# Designing a minibinder against a Nitrospirota cytochrome c domain

The target is a cytochrome c domain-containing protein from unclassified Nitrospirota.

Target sequence, possibly a single domain: MSCSCVSRATAGSALAAGNKAEGAKVYKQQCAACHGDTGKGDGPSAKTLKPAPTNLTDAKLMSSRSDADLAKIVKDGGAKHGKSPLMPGLGATWSKQQMDDMVAHMRDLCKCQGKK

Starting binder sequence: SPEEEEDRRNRRAAAQIAIGFHRTVAVLQGYARSADELRSLLYELREITILSLENLLEQTRNPDLRRQIRAVIEELENMDEQIEEIVREHQ

Co-folded model of the target and the binder:
Amino acid sequence: MSCSCVSRATAGSALAAGNKAEGAKVYKQQCAACHGDTGKGDGPSAKTLKPAPTNLTDAKLMSSRSDADLAKIVKDGGAKHGKSPLMPGLGATWSKQQMDDMVAHMRDLCKCQGKK
Amino acid sequence: SPEEEEDRRNRRAAAQIAIGFHRTVAVLQGYARSADELRSLLYELREITILSLENLLEQTRNPDLRRQIRAVIEELENMDEQIEEIVREHQ
């Protein structure tokens, strides 16, 4: 009989994108104080930070990192990735869906995709 | 309801910011190479955490949750001795 395993599932990559609107809500609550509402690294907490918060709208920089790289940075925080040690690893407590949503929002900020 | 969902989201964010502070304190203890560097980083971390909680407070309407967020901010503002104890123990 044809249980068909049908098989084919390319669905994962087409459906892997997070929900950028949900990511934007978390971003405004937890990230924007440093990175700014538009991701330019110019939030109110940024004035004294060295190095400055990453400009998340920089498409060249953001394209050089895969989605998995971004997720790891958000999960681990900046210290382990050569960035400010004051960037907390807020993603360590997030579900996978919350992380996917945040990465989707970050891709919306840069208007770019990550490297393969 | 929409208001209850917003309150749950804001409560979760407050908890995640507070947990992030404590996790980052532990990170800075391993990252800093001197007691002076650790002190500077811990006071800066406190300041940015307070600013993040103040940003969340501006988005929060529930009076009980606002009071809880303010209490966390006050605890952070009063952490000088705890910070200095961490610094004294730094290798």

All structures and binding changes here are computed predictions, and none has been checked by measurement.

## The first two helices

Does asparagine in place of the binder's Arg23 hurt binding? No, predicted binding is essentially unchanged. This first-helix arginine only grazes target Ala92, and asparagine makes no lasting contact, so there seems little to lose. The starting design remains the parent sequence.

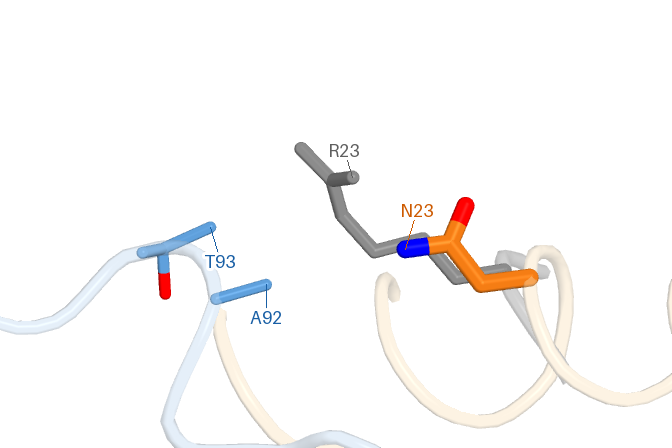
Asparagine in place of Arg23 near target Ala92 and Thr93, with the old side chain gray, the new one orange and target residues blue. The close-ups each come from a single predicted structure, whose polar contacts are dashed; a bond that most other predictions lack is treated as absent in the text.

Are methionine in place of Gln16 and glutamate in place of Tyr31 likely to strengthen binding? No, they probably weaken it, and the candidate cannot be placed reliably on the target. Methionine cannot reproduce Gln16's hydrogen bond to target Gln30, and glutamate puts a charge where Tyr31 rests against target Pro85. Either could be responsible.

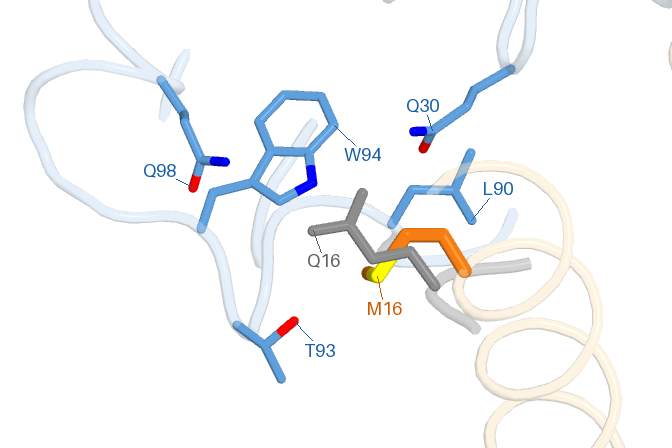
Methionine in place of Gln16, with target Gln30, Thr93 and Gln98.

How would methionine in place of Ala13, with serine in place of Asn55, change the interaction? They are predicted to weaken it, leaving the binding arrangement uncertain. Ala13 fits against target Gln29 and Gln30, where methionine may be too bulky. On the second helix, serine may be too short to keep Asn55's hydrogen bond to the backbone of target Lys28.

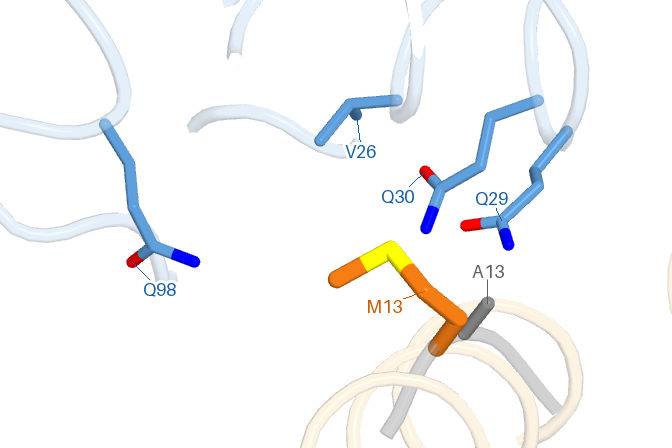
Methionine in place of Ala13, with target Val26, Gln29 and Gln30.

Does tyrosine in place of Leu56 hurt binding? Yes, it is predicted to, and no dependable complex emerges. Leu56 lies against target Gln29 from the second helix. Since this is the only substitution, the likely lesson is that a large, rigid ring fits there less well than leucine.

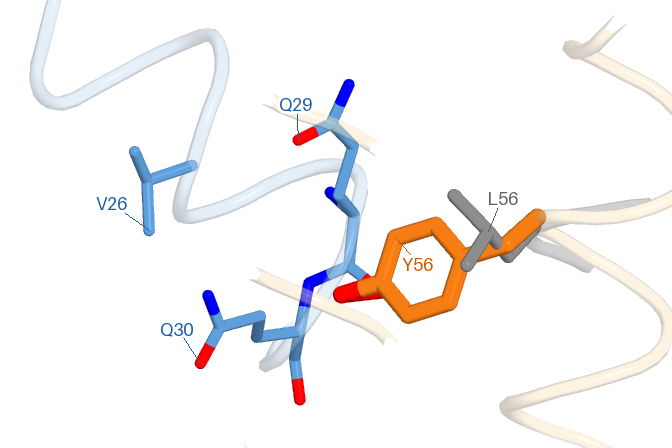
Tyrosine in place of Leu56, with target Val26, Gln29 and Gln30.

Are tyrosine in place of Ala13 and lysine in place of Tyr31 likely to strengthen binding? No, they probably weaken it, and the binder's position becomes unclear. Tyrosine could crowd Ala13's spot beside target Gln29 and Gln30, while lysine offers target Pro85 no flat ring to lie against.

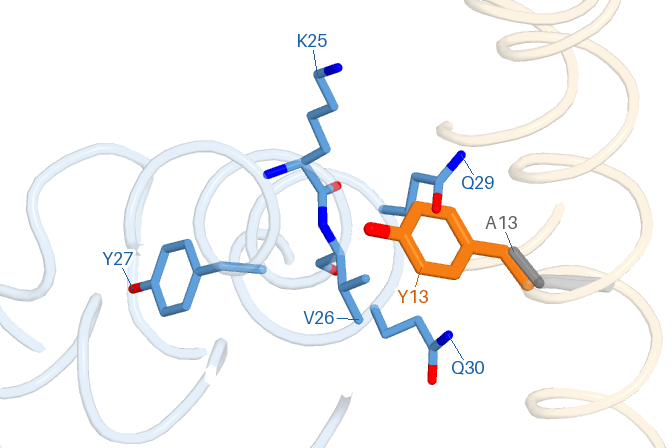
Tyrosine in place of Ala13, overlaid on the parent's pose, with target Val26, Gln29 and Gln30.

How would methionine in place of Gln16, with tyrosine in place of Leu56, change the interaction? The prediction is a weaker interaction with no settled geometry. The parent's hydrogen bond to target Gln30 and packing against target Gln29 are both at stake. Tyr56 is unfavorable alone, and Met16 does not rescue it.

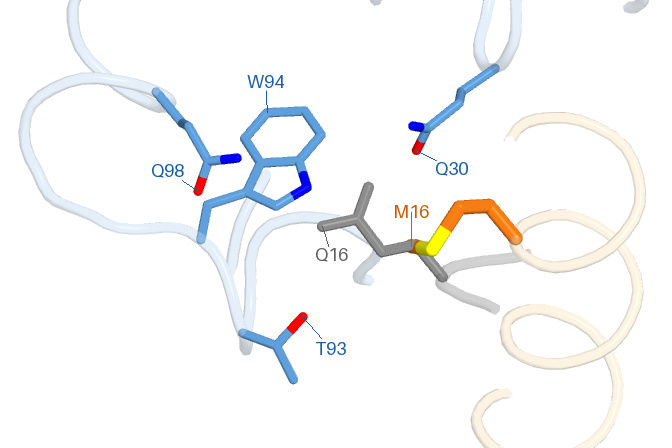
Methionine in place of Gln16, with target Gln30, Thr93 and Trp94.

Do lysine in place of Arg12 and alanine in place of Arg23 hurt binding? Yes, computed binding falls, and the fit is uncertain. These first-helix arginines only brush target Gln98 and Ala92, respectively, so their contacts do not explain the loss.

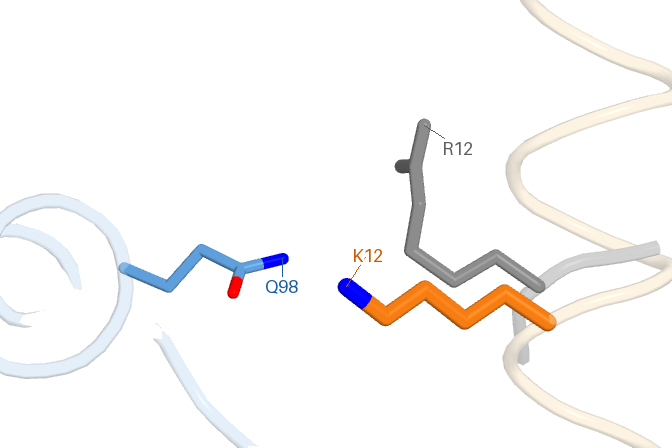
Lysine in place of Arg12, with target Gln98.

Are leucine in place of Arg23 and aspartate in place of Tyr31 likely to strengthen binding? No, they probably weaken it greatly, and no trustworthy arrangement is found. Arg23 makes little contact, whereas Tyr31 covers target Pro85. Short, charged aspartate seems a poor partner for that nonpolar ring, though leucine may share the blame.

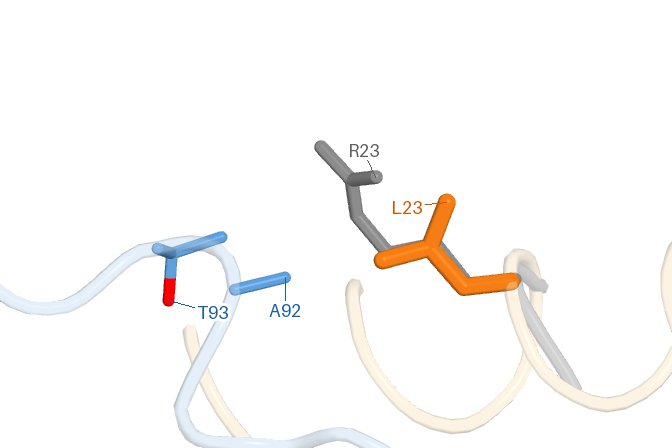
Leucine in place of Arg23, overlaid on the parent's pose, with target Ala92 and Thr93.

How would lysine in place of Arg9, with phenylalanine in place of Leu28, change the interaction? They are expected to weaken it sharply, leaving the complex ill defined. Arg9 leans on target Gln29 near the like-charged target Lys25, and lysine keeps that repulsion. Leu28 nestles against target Pro85 and Leu86, where phenylalanine may be the wrong shape.

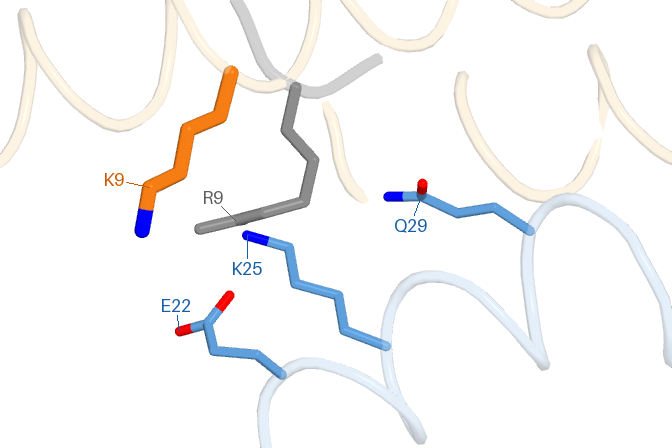
Lysine in place of Arg9, with target Glu22, Lys25 and Gln29.

Does leucine in place of Gly20 hurt binding? Yes, severely in the prediction, and the binder finds no convincing position. Gly20, in the first helix, only skims target Pro88 and Leu90. Having no side chain probably lets the helix approach closely, so a residue with little contact can still matter.

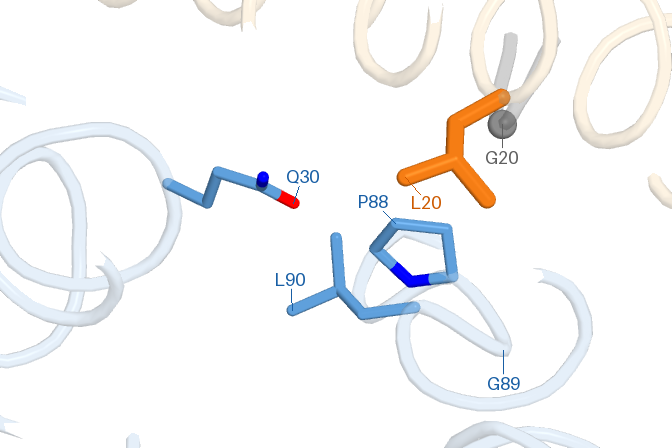
Leucine in place of Gly20, with target Gln30, Pro88 and Leu90.

## Around target Gln30 and the Leu86 loop

Is glutamine in place of Ser52 likely to strengthen binding? Yes, it is predicted to. From the second helix, serine hardly reaches target Gln29 and Ala33, while the longer glutamine hydrogen bonds to the backbone of target Gln30, a plausible source of the gain.

Binder Gln16 also gains packing against target Thr93, and Ile17 against target Gln30. Binder Arg9 and Ile48 lose their packing against target Gln29 and Ser45, respectively. This candidate becomes the parent sequence.

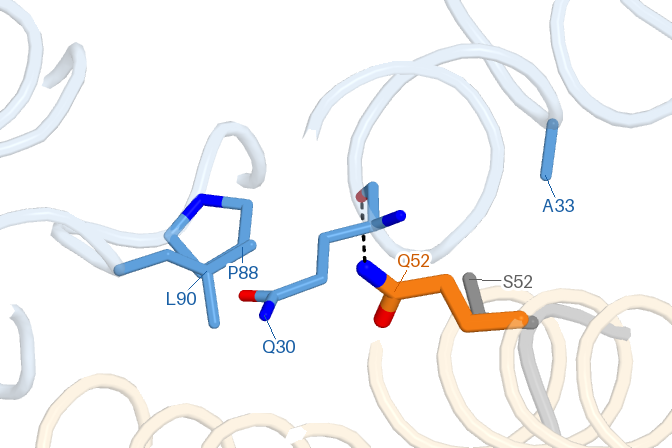
Glutamine in place of Ser52, with target Gln30, Ala33 and Leu90.

How would serine in place of Ala13, with serine in place of Leu45, change the interaction? They are predicted to strengthen it. Ser13 is small enough to keep alanine's packing, and its hydroxyl adds hydrogen bonds to target Gln29 and Gln30. On the second helix, the binder's Ser45 gives up most of leucine's contact with target Leu86.

Binder Arg9 gains a salt bridge to target Glu22 and touches target Gln29 again, while Ile48 leaves target Leu49. The new bonds suggest an explanation, but neither serine is tested alone. Both are carried forward.

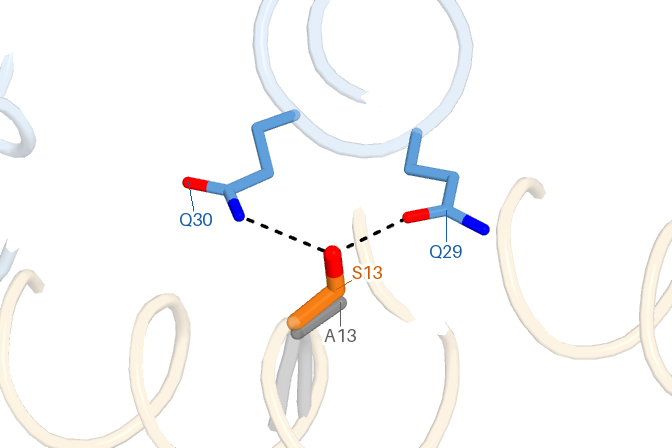
Serine in place of Ala13, with target Gln29 and Gln30.

Do tyrosine in place of Arg23 and lysine in place of Leu51 hurt binding? Yes, the predicted loss is large, with no reliable docking. Arg23 lightly touches target Gly89, Ala92 and Thr93, where a ring might fit awkwardly. Lysine introduces a charge where Leu51, on the second helix, lies against target Ser45.

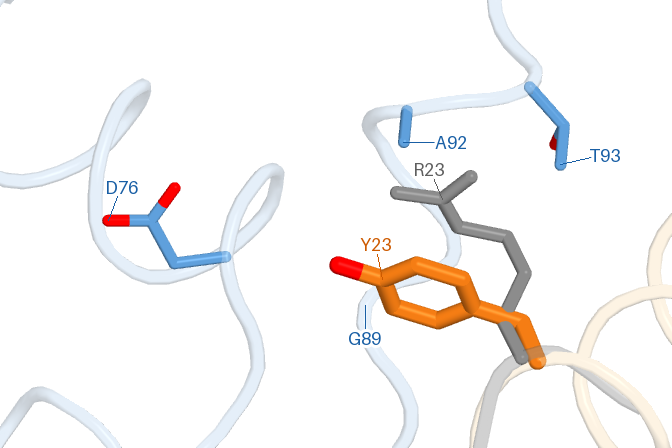
Tyrosine in place of Arg23, overlaid on the parent's pose, with target Gly89, Ala92 and Thr93.

Is asparagine in place of the binder's Ser45 likely to strengthen binding? No, it is probably neutral. Asparagine rests against target Leu86, which serine scarcely reaches, but the added contact brings no evident benefit. The parent sequence keeps serine.

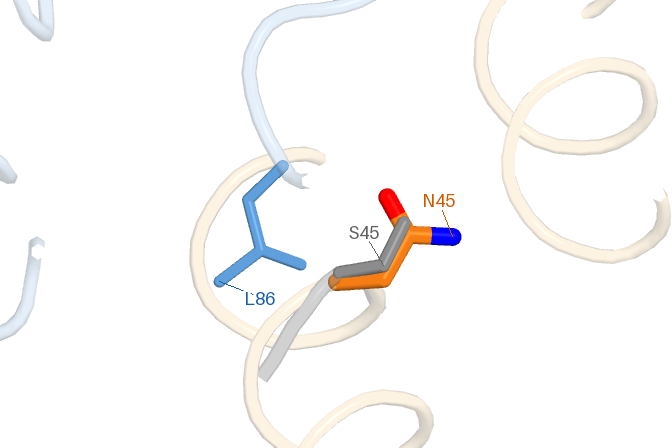
Asparagine in place of binder Ser45, with target Leu86.

How would serine in place of Ile17, with glutamate in place of Gln52, change the interaction? They are predicted to weaken it greatly, leaving the binding mode unresolved. Both parent residues meet target Gln30. Serine offers less packing surface than isoleucine, and charged glutamate, unlike glutamine, cannot donate a hydrogen bond to a backbone carbonyl.

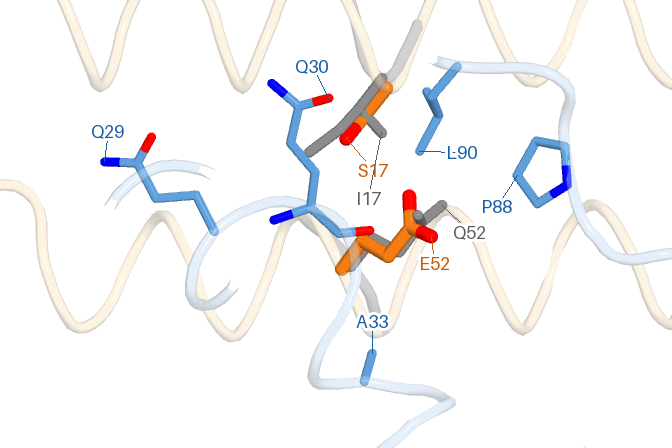
Glutamate in place of Gln52 and serine in place of Ile17, overlaid on the parent's pose, with target Gln29, Gln30 and Ala33.

## Target Gly89 and the Gln29 helix

Do glutamate in place of Arg23 and alanine in place of Val72 hurt binding? No, they are predicted to help. Where arginine only brushes the target, Glu23 hydrogen bonds to the backbone of target Gly89, as suits a good acceptor. Position 72, in the third helix, makes no steady target contact with either residue.

Binder Thr24 now touches target Leu86, and Ile48 touches target Cys34 and Ser45. Binder Arg9 loses packing against target Gln29, as does Ser13 against Gln29 and Gln30. The new bond may contribute, but an indirect effect of Ala72 cannot be excluded. Both substitutions join the parent sequence.

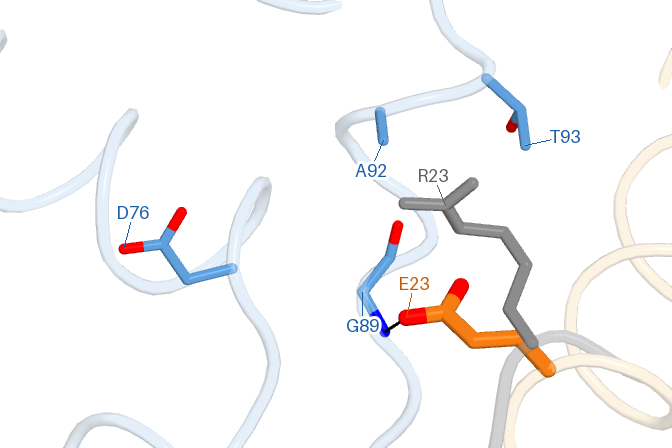
Glutamate in place of Arg23, with target Gly89, Ala92 and Thr93.

Are valine in place of Tyr31 and phenylalanine in place of Gln52 likely to strengthen binding? No, they probably weaken it. Valine still meets target Pro85, and phenylalanine lies against target Gln30 and Ala33 but cannot make glutamine's backbone hydrogen bond.

Binder Glu23 also loses its bond to target Gly89, and Asn55 its packing against target Lys28, though Ser13 regains packing against target Gln29. The added packing apparently does not make up for the losses.

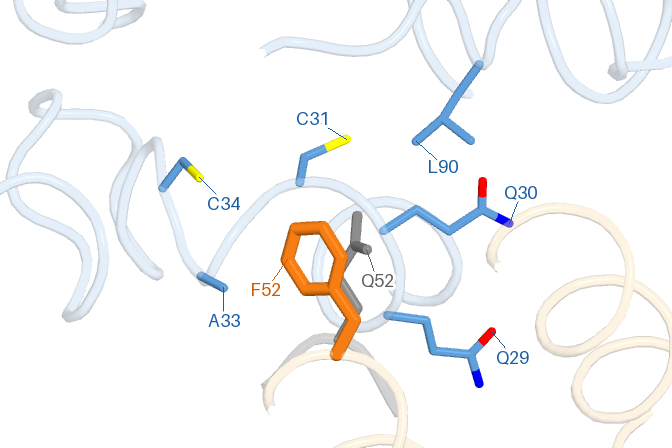
Phenylalanine in place of Gln52, with target Gln30, Ala33 and Cys34.

How would glutamate in place of Ser13, with asparagine in place of Gly20, change the interaction? They are expected to weaken it considerably, and the complex cannot be modelled with confidence. Glutamate may be too long for serine's hydrogen bonds to target Gln29 and Gln30. Asparagine, like leucine earlier, may crowd target Pro88 and Leu90.

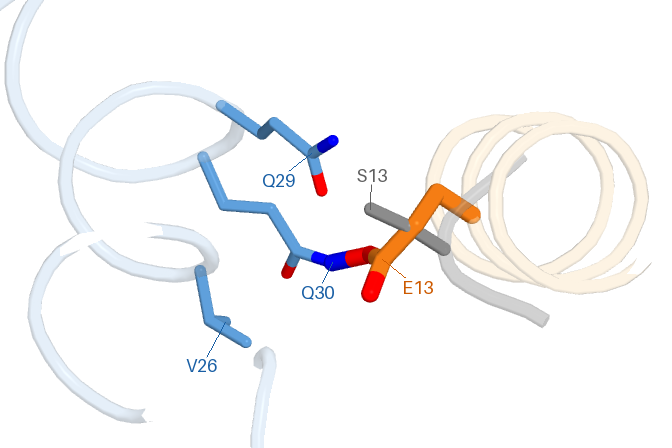
Glutamate in place of Ser13, with target Val26, Gln29 and Gln30.

Do glutamine in place of Asn10 and phenylalanine in place of Leu56 hurt binding? Yes, predicted binding drops steeply. Gln10, in the first helix, loses asparagine's hydrogen bond to target Gln29, although Phe56 still lies against that residue.

Binder Arg9 and Ser13 regain packing around target Gln29 and Gln30, but Glu23 loses its bond to target Gly89, Ile48 leaves target Cys34, and Gln52 loses packing against target Gln30. These scattered changes suggest that the binder shifts, through either substitution or both.

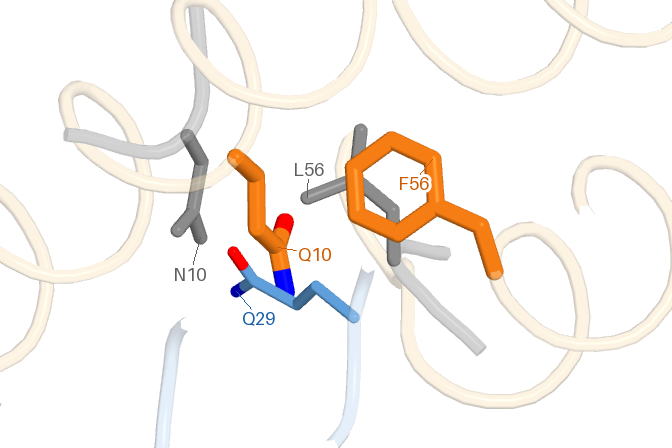
Phenylalanine in place of Leu56 and glutamine in place of Asn10, with target Gln29.

## The whole interface

The best design carries Ser13, Glu23, Ser45, Gln52 and Ala72. It is predicted to bind far better than the starting binder, with a confidently modelled interface.

Final binder sequence: SPEEEEDRRNRRSAAQIAIGFHETVAVLQGYARSADELRSLLYESREITILQLENLLEQTRNPDLRRQIRAAIEELENMDEQIEEIVREHQ

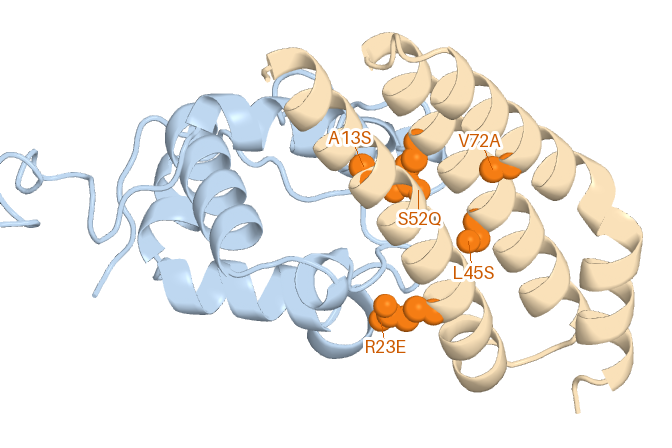
The final complex, with the target pale blue, the binder pale orange and side chains that differ from the start as orange spheres.

The predictions favor polar side chains of the right length around target Gln29 and Gln30. Binder Asn10, Ser13, Gln16 and Gln59 hydrogen bond to these glutamines, while Ile17 and Leu56 supply packing. Gln52, Asn55 and Glu23 bond to the target backbone at Gln30, Lys28 and Gly89, respectively, and Arg9 pairs with target Glu22.

At target Pro85 and Leu86, the modelled interface relies on largely nonpolar surfaces from binder Leu28, Tyr31, Leu41 and Ile48. Binder position 45 accepts serine or asparagine about equally.

The predictions argue most directly against replacing binder Gly20 with a bulky residue or Leu56 with an aromatic one. Paired substitutions also caution against large residues at position 13, charges at position 31 and giving up the amide at position 52. Overall, they favor leaving tight spaces to small residues and placing hydrogen bonds where a side chain can comfortably reach.